# Fitting a nanobody to the strands and loops of a Bacillus cupin

A surface that mixes greasy side chains, charges and exposed backbone poses an awkward problem. A binder has to cover the nonpolar parts without stranding polar groups away from water or a hydrogen-bond partner. This site on a cupin from Bacillus presented that mixture to a nanobody. Every structure and binding outcome described here was computed rather than measured.

Target sequence: MRIFRFDREVGKPVEGLENDNYILSRIIVDESPETLNLVSAHFDSGDSTGRQQVMISQLFLVVQGEGWVSKDNGEKVSISAGHAPFWATGEWHEVGTDTGMVAIILESPALNPAAFMPELKI

Starting nanobody: QVQLVESGGGLVQAGGSLRLSCAASGITVSNAANGWYRQAPGKERELVAGILNSRNTFYYADSVKGRFTISRDNAKNTVYLQMNSLKPEDTAVYYCAAQRFSEIGKLYWGQGTQVTVSS

Here is the predicted structure of the unmutated complex.
Amino acid sequence: MRIFRFDREVGKPVEGLENDNYILSRIIVDESPETLNLVSAHFDSGDSTGRQQVMISQLFLVVQGEGWVSKDNGEKVSISAGHAPFWATGEWHEVGTDTGMVAIILESPALNPAAFMPELKI
Amino acid sequence: QVQLVESGGGLVQAGGSLRLSCAASGITVSNAANGWYRQAPGKERELVAGILNSRNTFYYADSVKGRFTISRDNAKNTVYLQMNSLKPEDTAVYYCAAQRFSEIGKLYWGQGTQVTVSS
Repeated sequence: MRIFRFDREVGKPVEGLENDNYILSRIIVDESPETLNLVSAHFDSGDSTGRQQVMISQLFLVVQGEGWVSKDNGEKVSISAGHAPFWATGEWHEVGTDTGMVAIILESPALNPAAFMPELKI
Repeated sequence: QVQLVESGGGLVQAGGSLRLSCAASGITVSNAANGWYRQAPGKERELVAGILNSRNTFYYADSVKGRFTISRDNAKNTVYLQMNSLKPEDTAVYYCAAQRFSEIGKLYWGQGTQVTVSS
């Protein structure tokens, strides 16, 4: 048995033009487009991803803290631990937090959370 | 240092065609999802077309289906957007974008090329 780390201290900041200061700790990363990529994301108070349409579908599993996602009309919806926003290719992606948040992010062209995950009514 | 350089924009009459090119350096297009975004005046930047994996899984916005075709040439490290049957509504700045499969949440952007479709 072996124990590994995925906490903030072993992560790297995401580089971007729009206050993308959150930290990613890589867990599964592959350059093959047929594989699942999985990271832990560490958001400080006030961090956000910015708003853009997704190219690779993403599932964002909130594991600690609280955050928000934006609807197409700009309305923010609260998310907390146990909630997982999902964006298909072409959907508008925007997620952030006022108080800090830790999430597991999955990216793959083949994600289908509806197969096993109950949908939260919003 | 990733650079994406768009070319092939310009003025064209409605019903015409243009081909945009995106020359990439510092990133290998076959190891990335590649896309074209556009931003019309007063609108948000929208995803128009994408090559989402190495097996050529494609995305097209409904507004361009059947008129636009994305492709890439891995040997030239270049991504293309063939735009046919152009409409005035297609007038926008077109941006090349790339996301490495190894880099979750990070898009690299070109500087954009203007496409203007006159009636």

Residues are numbered sequentially along each chain, not by an antibody scheme. The nanobody met the target with its framework and its three binding loops, CDR1, CDR2 and CDR3. Each mutant was made from the best design so far and compared with it.

## CDR3 and CDR2 against the target's loops

The first mutation was Phe101 to Leu, in CDR3, where the phenylalanine rested against the target's Pro33 and Ile56 and made a backbone hydrogen bond to its Asn37. Computed binding went down. Leucine kept the hydrogen bond but lost the packing, and the binder's Gln99 also lost contact with Ile56. The smaller, branched side chain probably could not span the surface that a flat ring covered, and phenylalanine stayed.

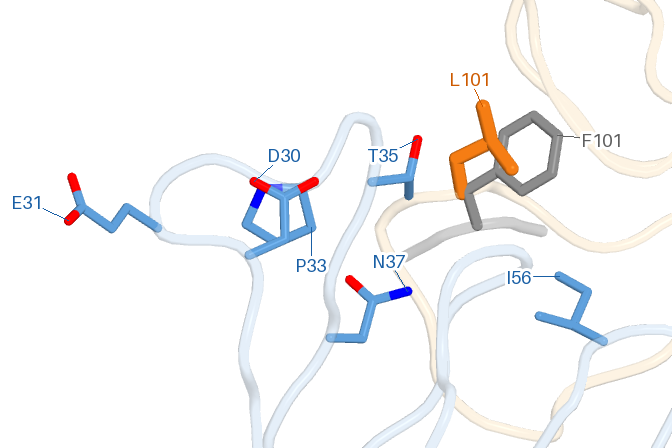
Phe101 to Leu, with the old side chain in gray, the new one in orange, and target residues including Pro33, Asn37 and Ile56 in blue. Each close-up shows one of several predicted models, with close polar atoms joined by dashes; some don't hold up in repeat predictions, and the text doesn't count them.

In CDR2, Tyr59 to Phe removed the hydroxyl from a ring lying against the target's Thr89 and Gly90. Computed binding held about level, and the mutation was not kept. The new ring covered the same residues, although the binder's Glu44 stopped packing against the target's Arg51. The hydroxyl appeared to add little.

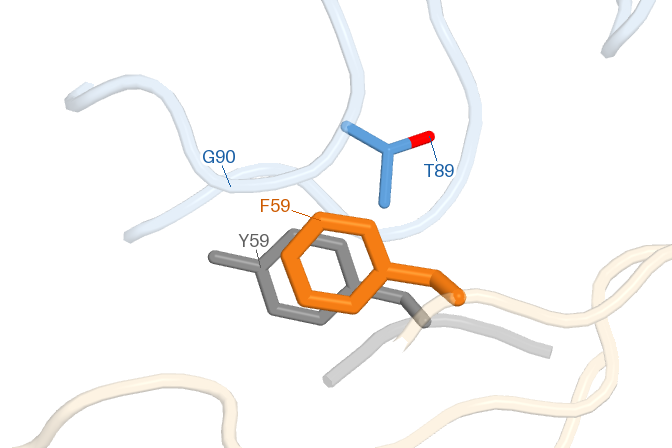
Tyr59 to Phe beside the target's Thr89 and Gly90.

Ser54 to His enlarged a CDR2 residue that touched the target's Pro33. There was no real change in computed binding, so serine remained. Histidine reached the target's Glu34 as well as Pro33, but the extra contact may have been too exposed to water to matter.

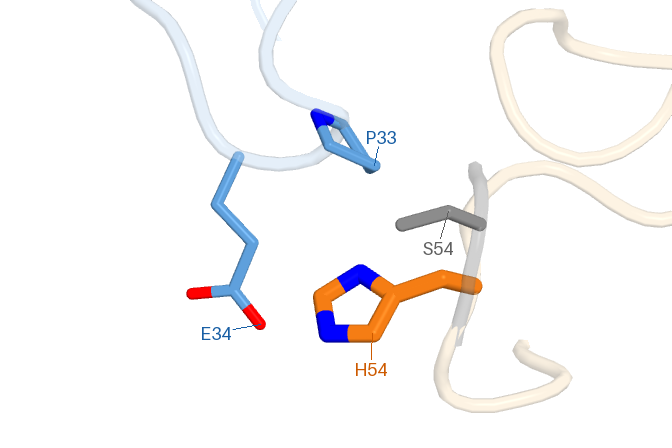
Ser54 to His near the target's Pro33 and Glu34.

## Around the target's Met55 and Ile56

Leu107 to Asp put a charge in CDR3 where leucine had leaned on the target's Met55. Computed binding stayed about the same, and leucine was retained. Aspartate gave up the methionine contact and only grazed the target's Gln52, which suggests that this particular nonpolar contact contributed little.

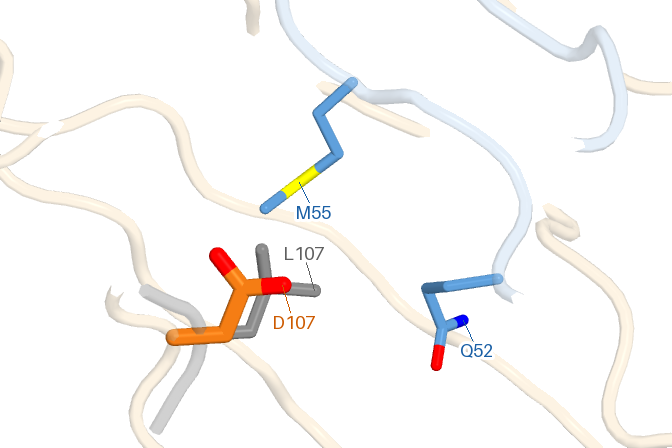
Leu107 to Asp with the target's Gln52 and Met55.

Gly35 to Ser added a small polar side chain at a CDR1 position that only just reached the target's Met55. This sent computed binding down, and the mutant was dropped. It could not be placed reliably on the target, so there were no contacts to explain the loss.

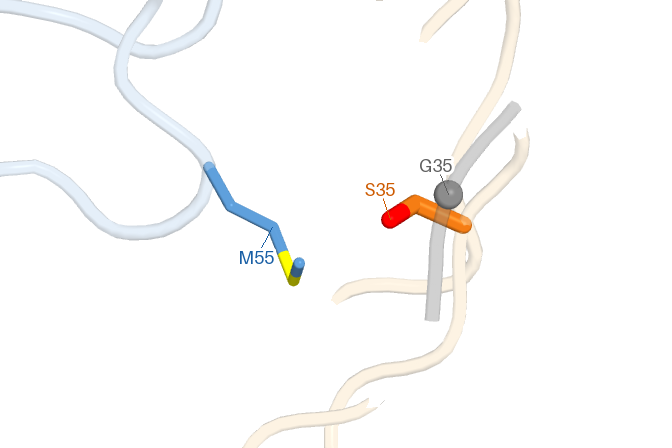
Gly35 to Ser next to the target's Met55.

The CDR3 mutation Gln99 to Ile replaced a residue that lay against the target's Ile56 and hydrogen-bonded to its Glu107. Computed binding was essentially unchanged, and glutamine stayed. Isoleucine lost the hydrogen bond but touched both Met55 and Ile56. Elsewhere, the binder's Phe101 gained contact with the target's Thr35, while the binder's Leu107 came away from Met55. The gains and losses may have cancelled.

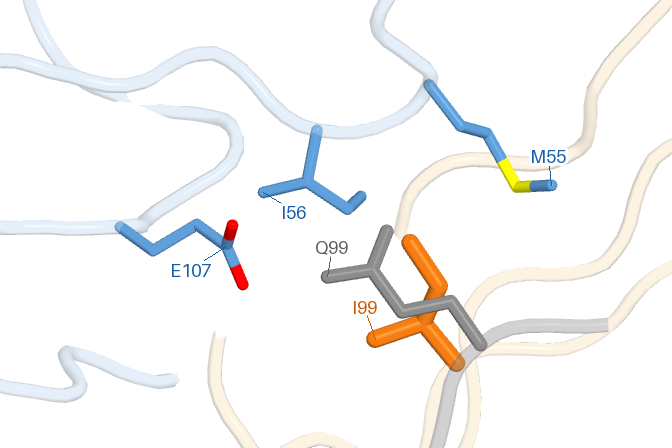
Gln99 to Ile among the target's Met55, Ile56 and Glu107.

Gly35 to Phe put a large ring where the binder's glycine had skimmed the target's Met55. Computed binding fell, so glycine remained. The ring did settle against Met55, but the binder's Ala33 and Gln99 lost their packing with the target's Ile56, and framework Tyr37 lost its hydrogen bond to the backbone of the target's Gln53. Taken with the serine mutant, this suggests that the position had little room for a side chain, or needed glycine's backbone freedom.

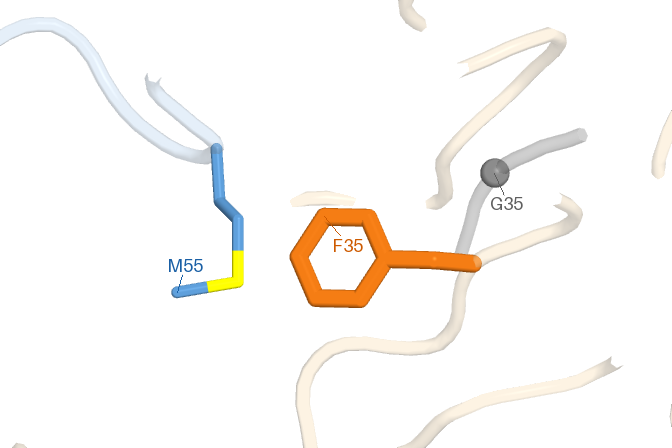
Gly35 to Phe next to the target's Met55.

## CDR3 and the acidic residues around it

Ser102 to Ala took a hydroxyl from a binder residue in glancing contact with the target's Val29, Asp30 and Glu31. Computed binding hardly moved, and the mutation was left behind. Alanine brushed the same residues along with the target's Arg26 and Asn37, so neither small side chain seemed to engage firmly.

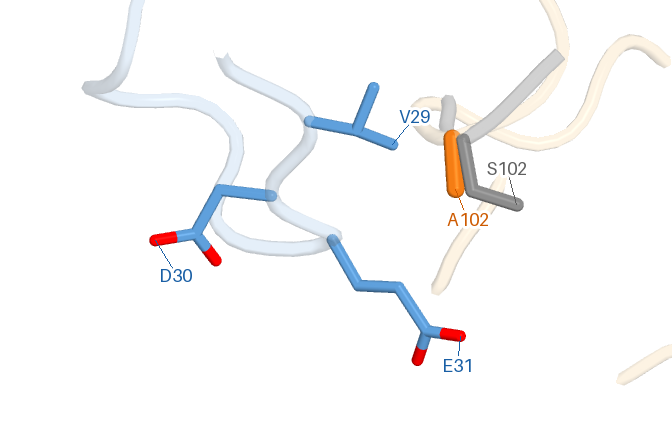
Ser102 to Ala facing the target's Val29, Asp30 and Glu31.

Gln99 to Phe brought an aromatic ring to the position where glutamine touched the target's Ile56 and hydrogen-bonded to its Glu107. The mutant roughly matched the best design so far in computed binding and was not adopted. The ring lay against both residues without the hydrogen bond. Glutamine, isoleucine and phenylalanine all reached Ile56, and packing could apparently stand in for the polar interaction.

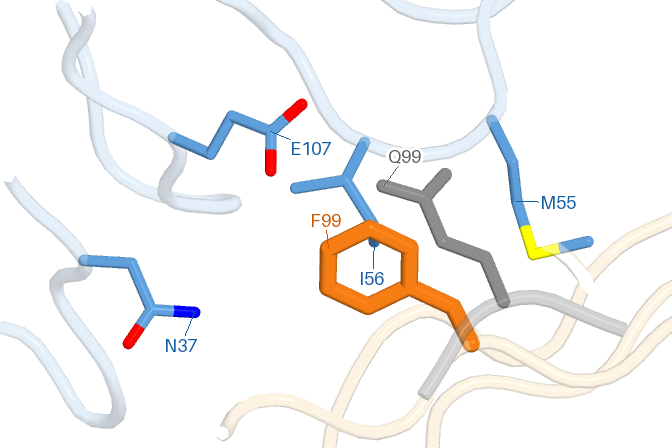
Gln99 to Phe with the target's Asn37, Met55, Ile56 and Glu107.

Phe101 to Tyr added a hydroxyl to the ring that covered the target's Pro33 and Ile56, beside the backbone hydrogen bond to its Asn37. Computed binding went up, and this mutant became the best design so far. Tyrosine preserved those interactions and also reached the target's Glu31. The likely explanation is that it kept the broad face that leucine lacked while offering a polar tip to an acidic neighbourhood.

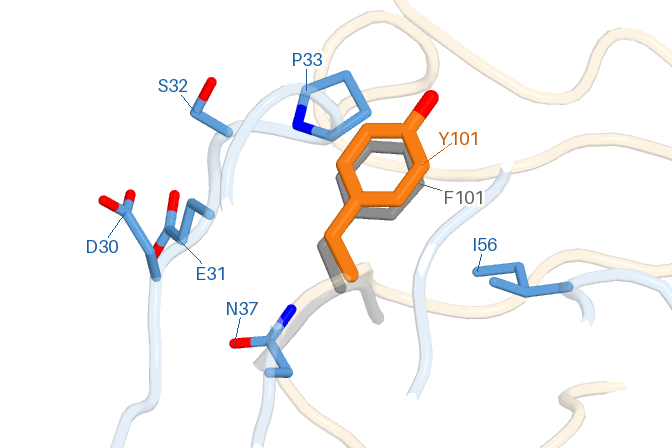
Phe101 to Tyr with target residues including Glu31, Pro33, Asn37 and Ile56.

## The CDR2 side of the interface

With Tyr101 in place, Phe58 to Thr changed a CDR2 residue that had no lasting contact with the target. Computed binding rose, and the mutation was carried forward. Threonine made no consistent contact either, so the interface does not explain the gain. An effect on the nanobody's own local structure is one possibility.

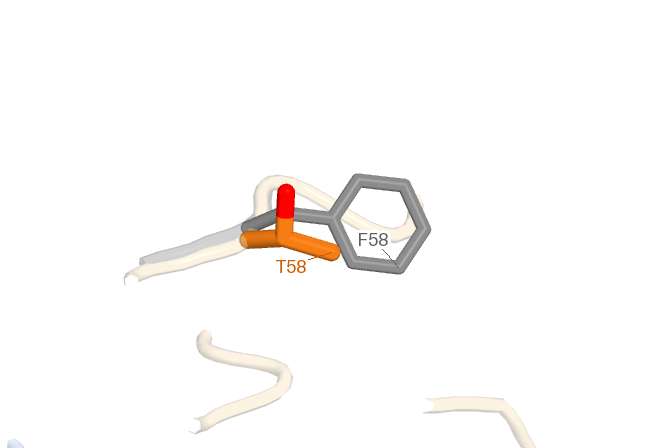
Phe58 to Thr, with no target residue close enough to be drawn.

Asn53 to Asp introduced a negative charge at a CDR2 position resting on the target's Pro109. The mutation pushed computed binding up and joined Tyr101 and Thr58. Aspartate kept the proline contact but sat close to the target's Glu34. Like charges would ordinarily repel, so the contacts give no clear reason for this result.

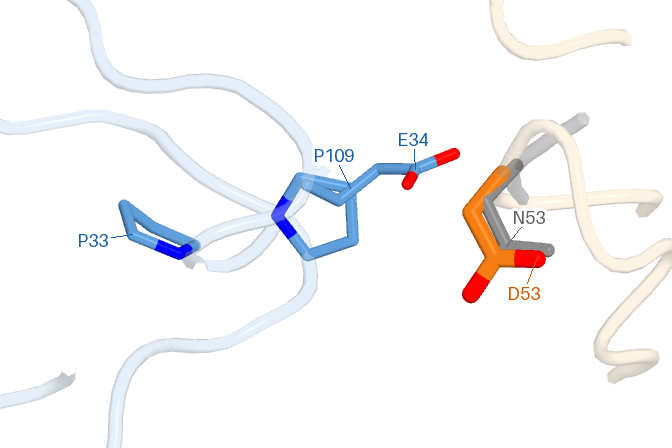
Asn53 to Asp near the target's Pro33, Glu34 and Pro109.

## The target's strands and neighbouring acidic loop

Ser102 to Tyr enlarged a CDR3 residue that, in the best design so far, only brushed the target's Asn37. Computed binding dropped, and serine was kept. Tyrosine pressed against the target's Val29, Asp30 and Glu31, and the binder's Ser54 regained contact with the target's Pro33. Since alanine had been tolerated earlier, bulk may have been the problem, perhaps because the ring screened acidic groups from water.

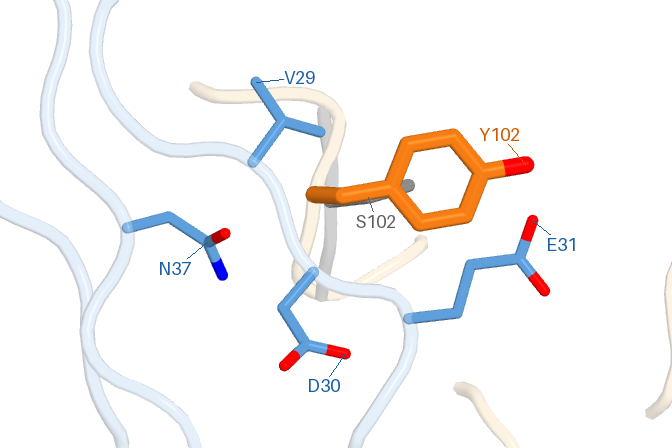
Ser102 to Tyr, with the old binder laid onto the new pose, beside the target's Val29, Asp30, Glu31 and Asn37.

Ile104 to Val shortened a CDR3 side chain nestled against the target's strand residues Asn37, Leu38, Val39, Ile105 and Glu107. Computed binding remained much as it was, and isoleucine stayed. Valine lost the packing with Asn37 and Leu38 but held the rest, which suggests that covering the nonpolar Val39 and Ile105 was enough.

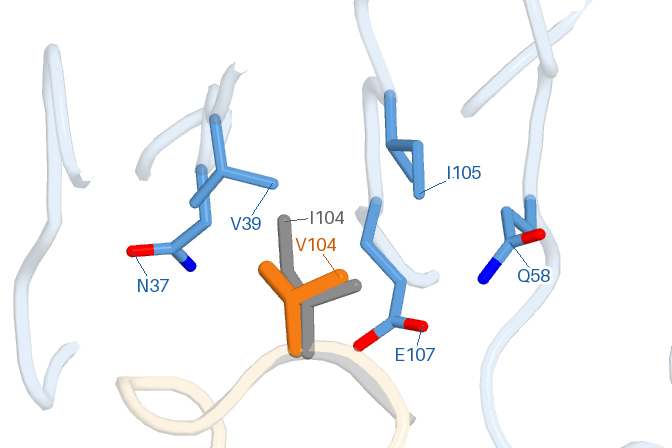
Ile104 to Val, with the old binder laid onto the new pose, among target residues including Asn37, Val39, Ile105 and Glu107.

Arg55 to Leu removed a positive charge from CDR2. The arginine had formed a salt bridge with the target's Glu34 in the starting design, but by now scarcely touched it. Computed binding showed no clear shift, and the mutation was not taken up. Leucine found no stable partner on the target, and the faded charge interaction had probably been worth little.

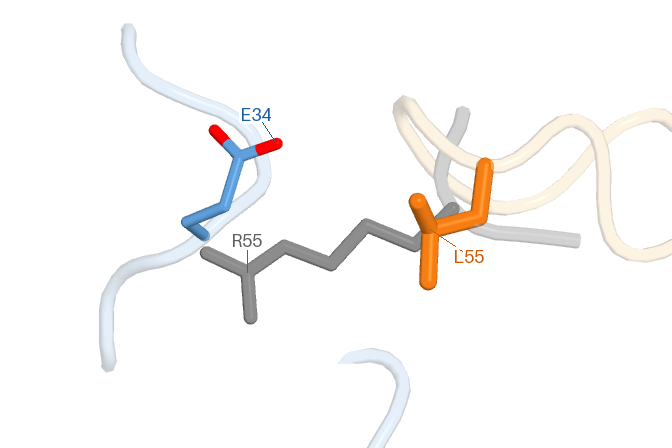
Arg55 to Leu near the target's Glu34.

## The whole interface

The best design overall combined Phe101 to Tyr, Phe58 to Thr and Asn53 to Asp. Its computed binding was far above that of the starting nanobody, though the interface was predicted with only moderate confidence.

Final nanobody: QVQLVESGGGLVQAGGSLRLSCAASGITVSNAANGWYRQAPGKERELVAGILDSRNTTYYADSVKGRFTISRDNAKNTVYLQMNSLKPEDTAVYYCAAQRYSEIGKLYWGQGTQVTVSS

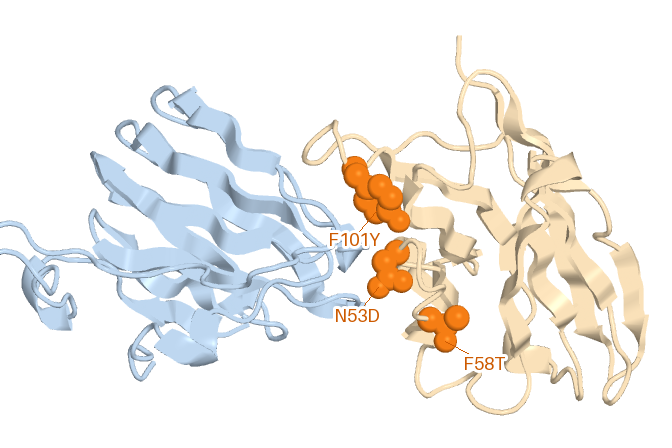
The whole final complex, with the target in pale blue, the binder in pale orange and the side chains that differ from the start as orange spheres.

The predictions favor an aromatic residue at binder position 101, preferably tyrosine. In the final model it lay against the target's Thr35 and Ile56 and kept its backbone hydrogen bond to Asn37. Its packing with Glu31 and Pro33 had not persisted, so the reason for tyrosine's advantage is uncertain. Nearby, a branched nonpolar residue at binder position 104, either isoleucine or valine, suited the target's strands. The predictions also favor Thr58 and Asp53 in CDR2, for reasons the contacts did not reveal.

The binder's Ala33 covered the target's Met55 and Ile56, and a ring at binder position 59 covered the target's Thr89 and Gly90. From the framework, Tyr37 and Leu47 hydrogen-bonded to the target's Gln53, and Glu44 formed a salt bridge with the target's Arg51. Ala33 and the framework were never mutated, so their importance is inferred from structure alone.

Binder positions 54, 55, 99 and 107 tolerated the substitutions tried. The predictions argue against adding a side chain at Gly35, trading the ring at 101 for leucine, or placing a bulky ring at 102, even where a larger residue would touch more of the target.